# Mutating a nanobody against a YaiI/YqxD family protein

The target is a YaiI/YqxD family protein from Sporolactobacillaceae: MHRAQKNETVFKERRVLVDSDACPVKHEIAEMADSLGVQALFVASYLQYSERQEGNWVYVDPDREAADLYIANHVRSMDIVVTWDMGLAGLLTNREVIVITPSGYLIKDEDIPRVLYTRHIARKERAAGNRTKGPRAYTSADRERFCRVLYNLLSDKNGEGHRRESR

The starting nanobody, numbered sequentially rather than by an antibody scheme: QVQLQESGGGLVQAGGSLRLSCAASGSTSSIKVMGWYRQAPGKEREQVAGIIKSGITIYADSVKGRFTISRDNDTVYLQMNSLKPEDTAVYYCAANVVLSRRFGSYIAYWGQGTQVTVSS

Predicted complex (target, then binder):
């Protein structure tokens, strides 16, 4: 007698790499990756080490450049990178990776020139001693948007990407 | 090992409502995601809605605003409102159990399906 129930084993090749510095949604990322069977790598400096860490962690030197270099050297096509760092986003241009901010916004290749210019201007103003506009407070709406966007990206059963920029 | 039993399908007029239920049994503590898929004649199976243990949900664009997924322990529900003839399909419950977080794999368990027919 054959069982009425069916099952299948599914392999998810798309991964999430997290620039963990100042990321307010590490728990949510770990939970979604765990629930959806997706590999997630959290890249952090040794200064952020904790014995009660969720997920798979990679620790690098506290130098900011070390985390960016690690991610840039380890991404694969179709990976998702979670970061606030627009310099890192710029390094990932044309790598066929998806860059999403912790606030749930996708950074598309077409946006990169504008994003880098804004970053350049802010750096130039600070070097001249001027204040620049800082980041706004992180809200529950930001968290909800991030979680919806990431869930959508990770739920593609056939491994095909889902475009979100026109919605 | 997980077994899924759907119920609540049937025939309804366009504009009507149905509520599907799916009860999981067996090794249910390992279930990470439950959800609904559907397959209309001549079409590929598509995701309708999903929910993880924390309550985060996803919906297909075609059902947003009309369908609501919810979970009570090992039972998942799909409330279907404002039904259209194009919602006619066999609806399948699915449950995912993660095999490897490091290598990204899981087992998807499927129910036998329940027919939903929406007449014009």
């Amino acid at each position: 007698m054959h069982r009425a129930q069916k099952n299948e084993t599914v392999f998810k090749e798309r991964r999430v790499l997290v620039d963990s510095d100042a990321c307010p949604v590490k728990h949510e990322i770990a939970e979604m990756a765990d629930s959806l069977g997706v590999q997630a790598l959290f890249v952090a400096s040794y200064l952020q080490y904790s014995e009660r860490q969720e997920g798979n962690w990679v620790y690098v030197d506290p130098d900011r450049e070390a985390a960016d270099l690690y991610i840039a050297n380890h991404v694969r096509s179709m990976d998702i990178v979670v970061t606030w760092d627009m310099g890192l986003a710029g390094l990932l241009t044309n790598r066929e990776v998806i860059v999403i901010t912790p606030s749930g916004y996708l950074i598309k290749d077409e946006d990169i020139p504008r994003v880098l210019y804004t970053r350049h201007i802010a750096r130039k103003e600070r070097a001249a001693g001027n204040r620049t506009k800082g980041p706004r407070a992180y809200t529950s709406a930001d968290r909800e948007r991030f979680c919806r966007v990431l869930y959508n990206l990770l739920s593609d059963k056939n491994g095909e990407g889902h475009r979100r920029e026109s919605r | 090992q997980v077994q899924l039993q759907e119920s609540g399908g049937g025939l309804v007029q366009a504009g009507g409502s149905l509520r599907l239920s799916c009860a999981a049994s067996g090794s249910t503590s390992s279930i990470k995601v439950m959800g609904w898929y559907r397959q209309a004649p001549g079409k590929e199976r598509e995701q309708v809605a999903g929910i993880i243990k924390s309550g985060i949900t996803i919906y297909a664009d075609s059902v947003k605003g009309r369908f609501t997924i919810s979970r009570d322990n090992d039972t998942v529900y799909l409330q279907m409102n404002s039904l259209k003839p194009e919602d006619t399909a066999v609806y399948y419950c699915a449950a995912n159990v993660v095999l490897s977080r490091r290598f990204g794999s899981y087992i998807a368990y499927w129910g036998q399906g329940t027919q939903v027919t929406v007449s014009s």

All structures and outcomes here are a prediction model's reading of the interface, not laboratory measurements.

## CDR3 and its neighbours

Design 1. The binder's Asn96, in CDR3, has no steady contact with the target. What does Asn96Ile do?

Prediction: It is expected to hurt, and the model cannot place the nanobody reliably. The contacts do not explain why.

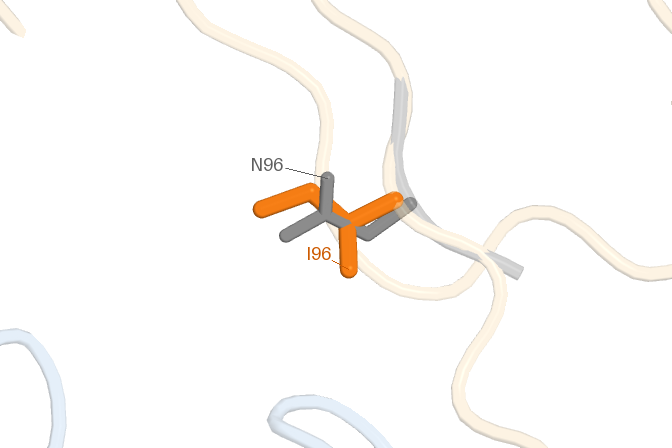
Asn96Ile on the earlier pose, with the old side chain gray and the new one orange; target residues, blue in these close-ups, are too distant to appear. Throughout, dashed lines are the polar contacts of just the one model drawn; only those that persist from model to model count as bonds in the text.

Design 2. The binder's Ser105 rests on target Phe11 and forms a backbone hydrogen bond with target Gly37. How does Ser105Thr fare?

Prediction: It comes out behind, with no dependable pose. Threonine's extra methyl group may crowd a spot where the two backbones meet.

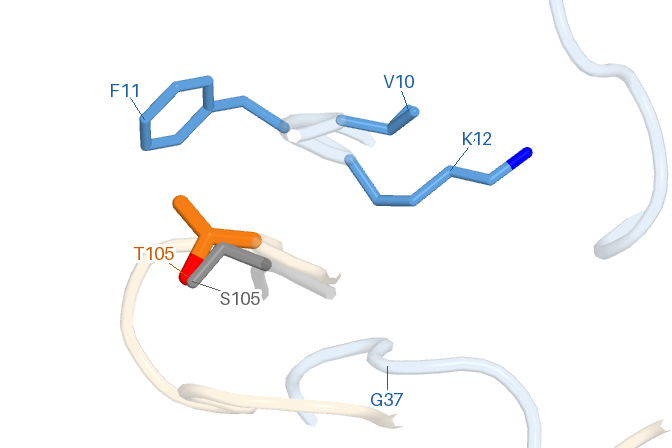
Ser105Thr on the earlier pose, near target Val10, Phe11, Lys12 and Gly37.

Design 3. In the binder, Thr57 has no steady contact, Ser100 grazes target Gly37, and Ala108 pairs its backbone with target Glu8. What follows from Thr57Ile + Ser100Gly + Ala108Phe?

Prediction: This is a predicted loss, and the docking becomes uncertain. Glycine could loosen CDR3, but no single mutation can be blamed.

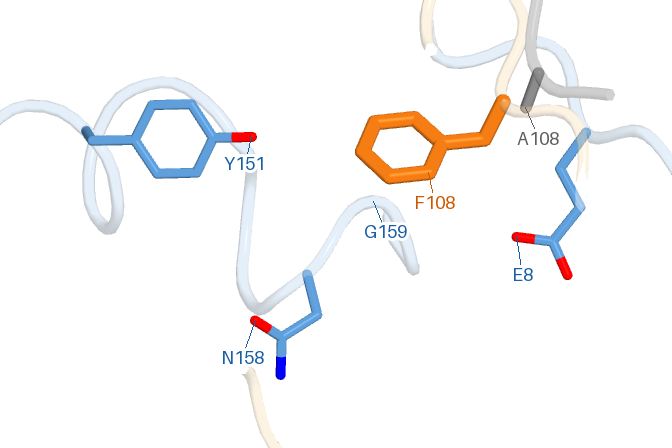
Ala108Phe with target Glu8, Tyr151, Asn158 and Gly159.

Design 4. The binder's Tyr106 pairs its backbone with target Val10 and lies against Val10 and Lys12. What is the effect of Tyr106Val?

Prediction: The design is predicted to bind worse and finds no trustworthy pose. Valine suits strands, but probably covers too little of the surface that the ring does.

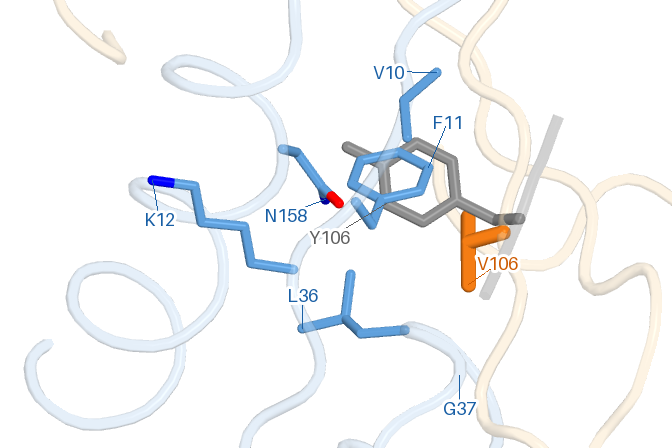
Tyr106Val with target Val10, Phe11, Lys12 and Leu36.

Design 5. The binder's Leu99 brushes target Thr9, while Gly104 and Ala108 make backbone bonds to target Lys12 and Glu8. How does Leu99Glu + Gly104Tyr + Ala108Leu compare?

Prediction: It is inferior by the score, and its placement is unresolved. Replacing glycine may restrict a backbone shape needed for pairing, though the other mutations could also matter.

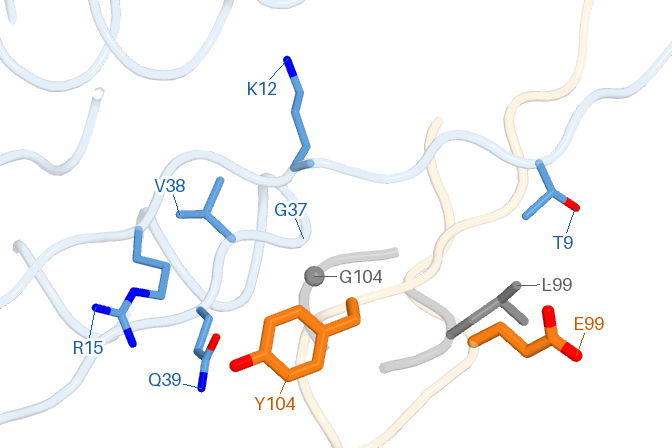
Gly104Tyr and Leu99Glu on the earlier pose, near target Thr9, Lys12 and Gly37.

Design 6. The binder's Ile107 leans on target Asn7. What happens with Ile107Lys?

Prediction: A loss is predicted, with no reliable docking. Branched isoleucine favors an extended backbone, which flexible, charged lysine may support less well.

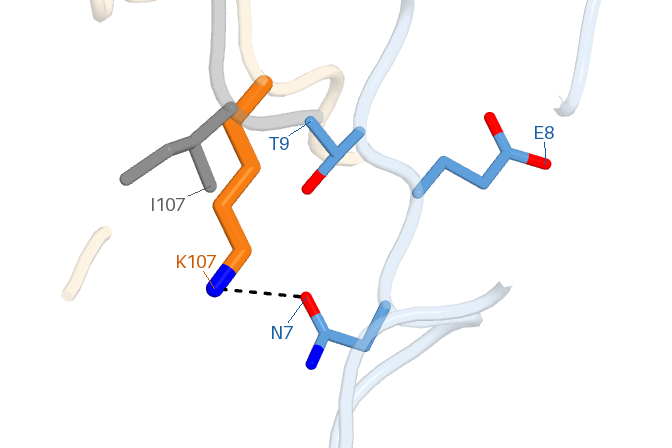
Ile107Lys beside target Asn7, Glu8 and Thr9.

Design 7. The binder's Ile52 touches target Ser35 and Tyr151, Arg101 forms a salt bridge with target Asp34, and Ile107 meets target Asn7. What about Ile52Val + Arg101Leu + Ile107Glu?

Prediction: The combination falls behind, leaving the pose in doubt. Leucine cannot form the salt bridge, and position 107 again takes a charge; either could contribute.

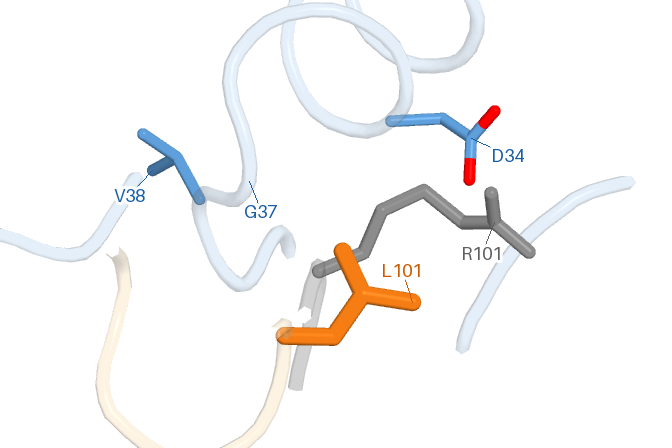
Arg101Leu with target Asp34, Gly37 and Val38.

Design 8. The binder's Tyr106 lies along target Val10 and Lys12. How does Tyr106Gln do?

Prediction: It is expected to hurt, and no clear pose emerges. Since both valine and polar glutamine lose, the aromatic ring seems to matter.

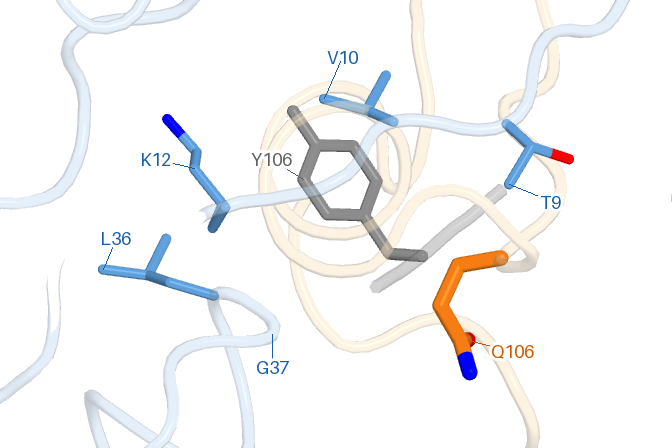
Tyr106Gln on the earlier pose, near target Thr9, Val10 and Lys12.

Design 9. The binder's Ile51, in CDR2, only skims target Tyr151. What does Ile51Leu bring?

Prediction: It is inferior by the score, without a settled pose. So faint a contact hardly explains this, and the starting nanobody remains the current lead.

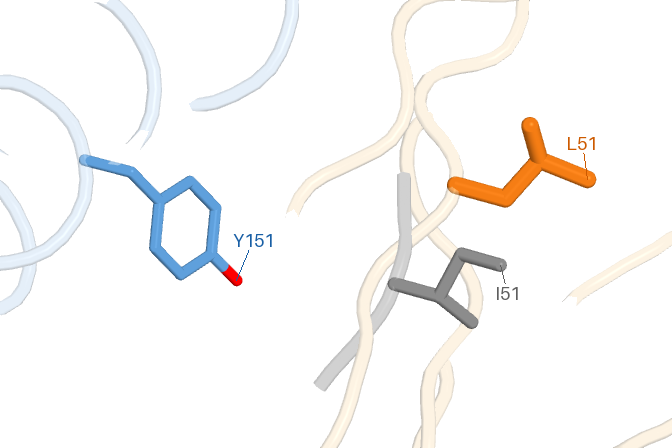
Ile51Leu near target Tyr151.

## The target's strand and adjoining helices

Design 10. The binder's Val33, in CDR1, touches target Ser35. Tyr106 lies on target Val10 and Lys12, and the backbones of Tyr106 and Ala108 pair with target Val10 and Glu8. What comes of Val33Ile + Tyr106Phe + Ala108Arg?

Prediction: This is a predicted gain, and all three mutations enter the current lead. The pose shifts, with CDR3 pairing one residue further along the target's strand: Phe106 with Phe11, and Arg108 with Thr9. The Phe106 ring nestles among target Phe11, Leu36, Val38 and Leu154, a nonpolar pocket that plausibly suits a ring without a hydroxyl.

Arg108 lies on target Phe11 and hydrogen-bonds to target Tyr151 and Ser155, while Ile33 reaches target Ser35, Leu36 and Tyr151. The binder's framework Tyr37 and Gln47 also meet Tyr151, though Ile52 leaves it and Leu4 loses its bond to target Gln5. The credit cannot be divided among the mutations.

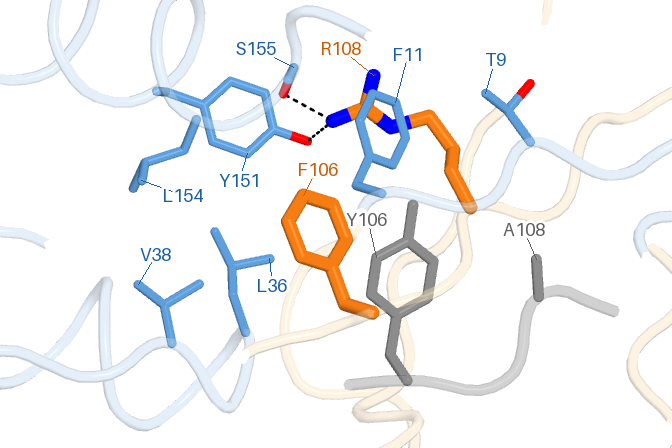
Tyr106Phe and Ala108Arg with target Thr9, Phe11, Leu36, Val38, Tyr151, Leu154 and Ser155.

Design 11. The binder's Asn96 now touches target Leu36 and hydrogen-bonds to target Tyr151, Arg101 bridges to target Asp34, and Phe106 fills the pocket. How does Asn96Arg + Arg101Gly + Phe106Ser fare?

Prediction: It is predicted to bind far worse, and the model loses track of the pose. Removing both ring and salt bridge while enlarging position 96 probably disturbs several anchors together.

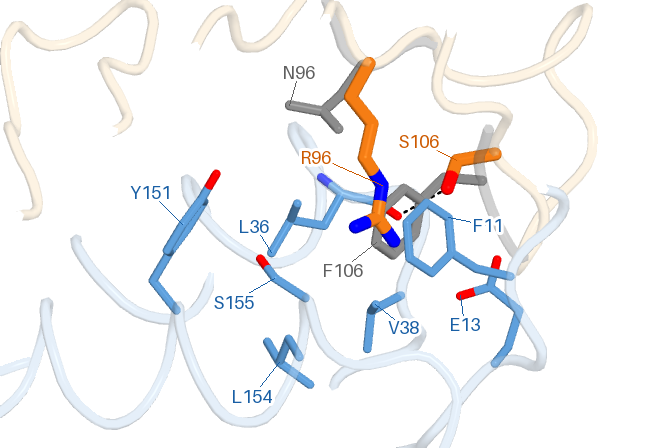
Phe106Ser and Asn96Arg with target Phe11, Leu36, Val38, Tyr151 and Leu154.

Design 12. The binder's Ser105 now sits against target Lys12. What is the result of Ser105Glu?

Prediction: It comes out behind. Glu105 still touches Lys12 but forms no salt bridge, and the binder's Phe103 loses its backbone bond to target Glu13. As with threonine, a larger side chain may disturb the loop.

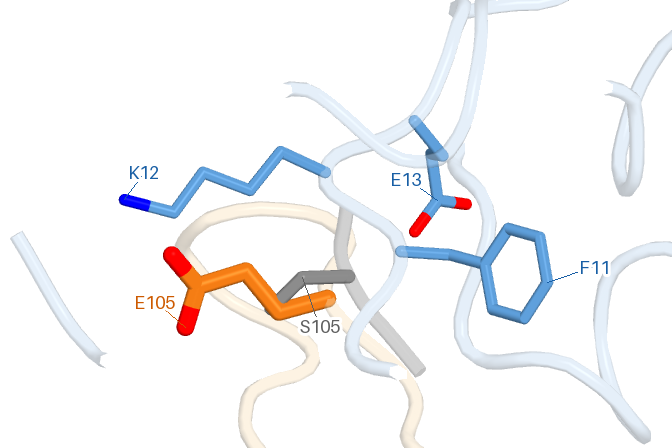
Ser105Glu with target Phe11, Lys12 and Glu13.

Design 13. The binder's Phe106 is surrounded by target Phe11, Leu36, Val38 and Leu154. What does Phe106Arg do?

Prediction: The mutation is expected to hurt. Arginine keeps the backbone pairing and much of the pocket contact, and adds hydrogen bonds to the target backbone at Lys12 and Leu154. However, the binder's Phe103 and Gly104 lose their backbone bonds to target Glu13. The new bonds probably cannot repay putting a charge in a nonpolar pocket.

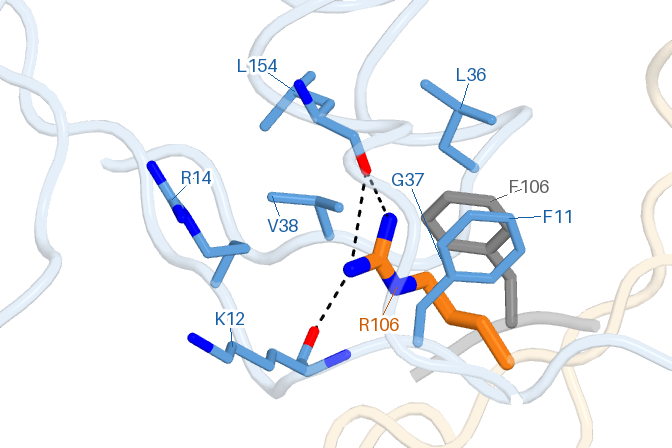
Phe106Arg with target Phe11, Lys12, Leu36, Val38 and Leu154.

Design 14. The binder's Lys53 forms a salt bridge with target Asp34, Asn96 hydrogen-bonds to target Tyr151, and Arg108 bonds to both Tyr151 and Ser155. How does Lys53Arg + Asn96Val + Arg108Ile compare?

Prediction: The predicted loss is large, and no credible pose remains. Valine and isoleucine cannot make those side-chain hydrogen bonds, a likely cause, though neither is tested alone.

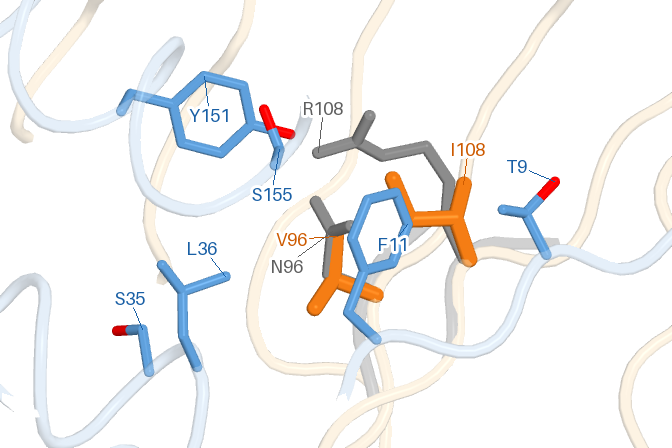
Arg108Ile and Asn96Val with target Thr9, Phe11, Leu36, Tyr151 and Ser155.

## CDR2 and the surrounding loops

Design 15. The binder's Ile58 rests on target Cys147, Arg148 and Tyr151, along one helix. What follows from Ile58Leu?

Prediction: It is superior by the score and becomes the current lead. Leu58 keeps Cys147 and Tyr151 but drops Arg148. No new contact explains the gain; leucine's shape may simply fit the helix better.

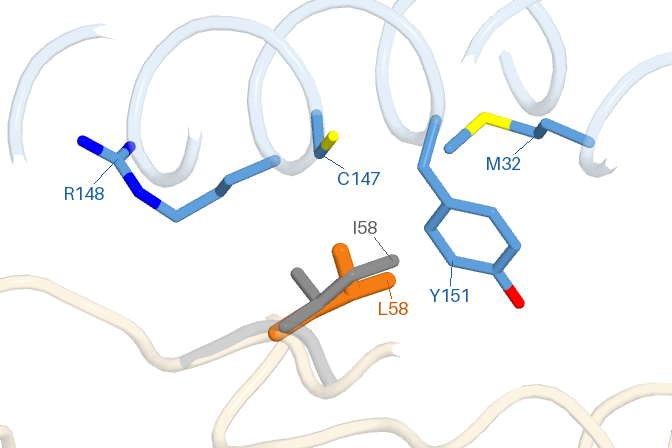
Ile58Leu with target Met32, Cys147, Arg148 and Tyr151.

Design 16. The binder's Lys32 touches target Ser35, Ser105 touches target Lys12, and Phe106 occupies the pocket. What happens with Lys32His + Ser105Asp + Phe106Arg?

Prediction: It lands far behind, with no convincing placement. Arg106 and an acid at 105 each lose separately, so their costs may add; the part played by His32 is unknown.

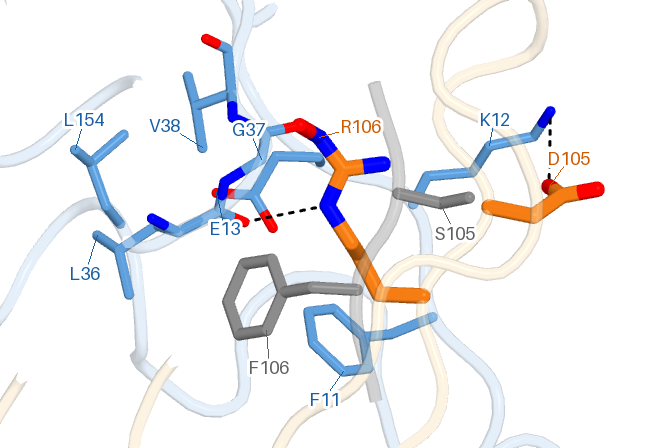
Phe106Arg and Ser105Asp with target Phe11, Lys12, Leu36, Val38 and Leu154.

Design 17. The binder's Ile52 touches target Met32, Leu58 lies on target Cys147 and Tyr151, and Phe103 grazes target Glu13. How does Ile52Leu + Leu58Phe + Phe103Ser do?

Prediction: It comes out ahead, and the current lead takes all three mutations. Leu52 contacts target Glu31 and Met32, Phe58 spans target Glu144, Cys147, Arg148 and Tyr151, and Ser103 stays marginal. The binder's Ser54 and Tyr59 gain backbone hydrogen bonds to target Glu31 and Glu144, and its Gln47 trades target Tyr151 for a bond to Asn152. Broader helix coverage may explain the gain, but no mutation is isolated.

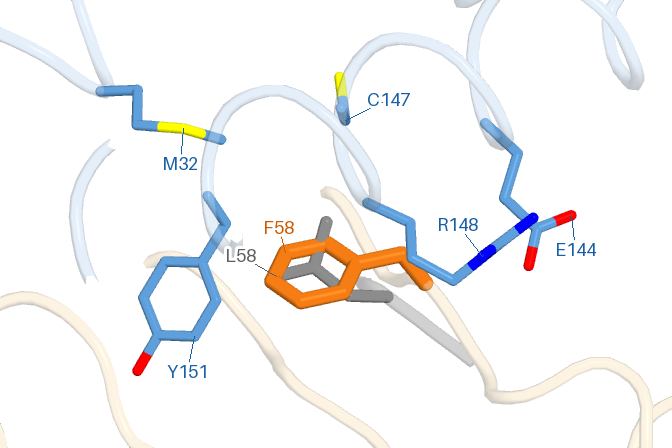
Leu58Phe with target Met32, Glu144, Cys147, Arg148 and Tyr151.

Design 18. The binder's Lys53 and Ser103 now only brush target Glu31 and Glu13, respectively, while Tyr109 rests on target Glu8. What about Lys53Arg + Ser103Tyr + Tyr109His?

Prediction: The score is essentially level, so the current lead stands. Arg53 and His109 keep the old contacts, and the backbones of Tyr103 and Gly104 pair with target Glu13 and Arg14. These peripheral changes may matter little, or may cancel.

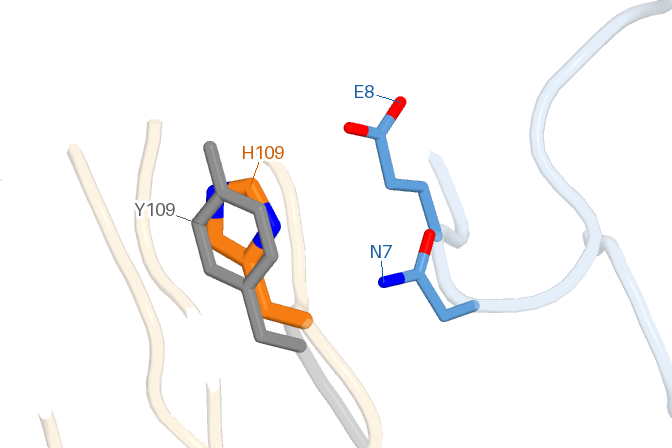
Tyr109His with target Asn7 and Glu8.

## What this target wants

Design 17 is the best overall, carrying Val33Ile + Ile52Leu + Ile58Phe + Phe103Ser + Tyr106Phe + Ala108Arg. It is predicted to bind far better than the start, with a moderately confident interface.

Its sequence: QVQLQESGGGLVQAGGSLRLSCAASGSTSSIKIMGWYRQAPGKEREQVAGILKSGITFYADSVKGRFTISRDNDTVYLQMNSLKPEDTAVYYCAANVVLSRRSGSFIRYWGQGTQVTVSS

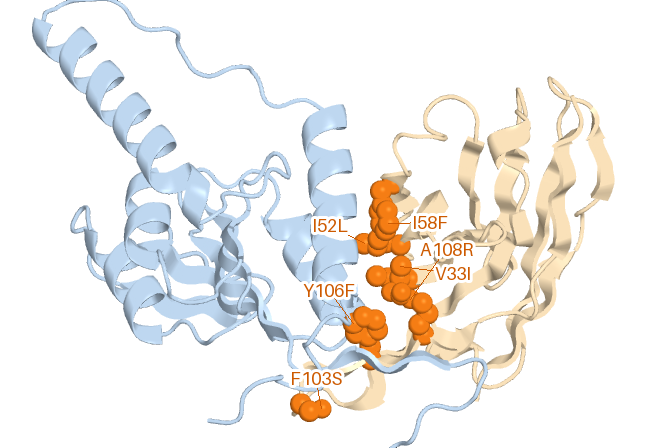
The final complex, with the target pale blue, the binder pale orange and side chains that differ from the start as orange spheres.

The predictions favor a CDR3 that pairs with the target's strand at Thr9 and Phe11 and puts an aromatic ring, Phe106, into the pocket of target Phe11, Leu36, Val38 and Leu154. They also favor nonpolar binder side chains against the helices: Ile33 by target Leu36, Leu52 by Met32, and Phe58 across Cys147 and Tyr151.

Polar partners complete the modelled interface. The binder's Tyr37, Asn96 and Arg108 hydrogen-bond to target Tyr151, and its Arg101, Asp61 and Lys64 form salt bridges with target Asp34, Arg148 and Glu144, respectively. Support for these comes from contacts and combined mutations rather than single tests in this pose.

In the binder, the predictions argue against small, polar or charged residues at 106, anything larger than serine at 105, and removing the polar groups at 96, 101 and 108. In the starting pose, they also disfavor a charge at 107 and leucine at 51. Added hydrogen bonds alone do not ensure a predicted gain.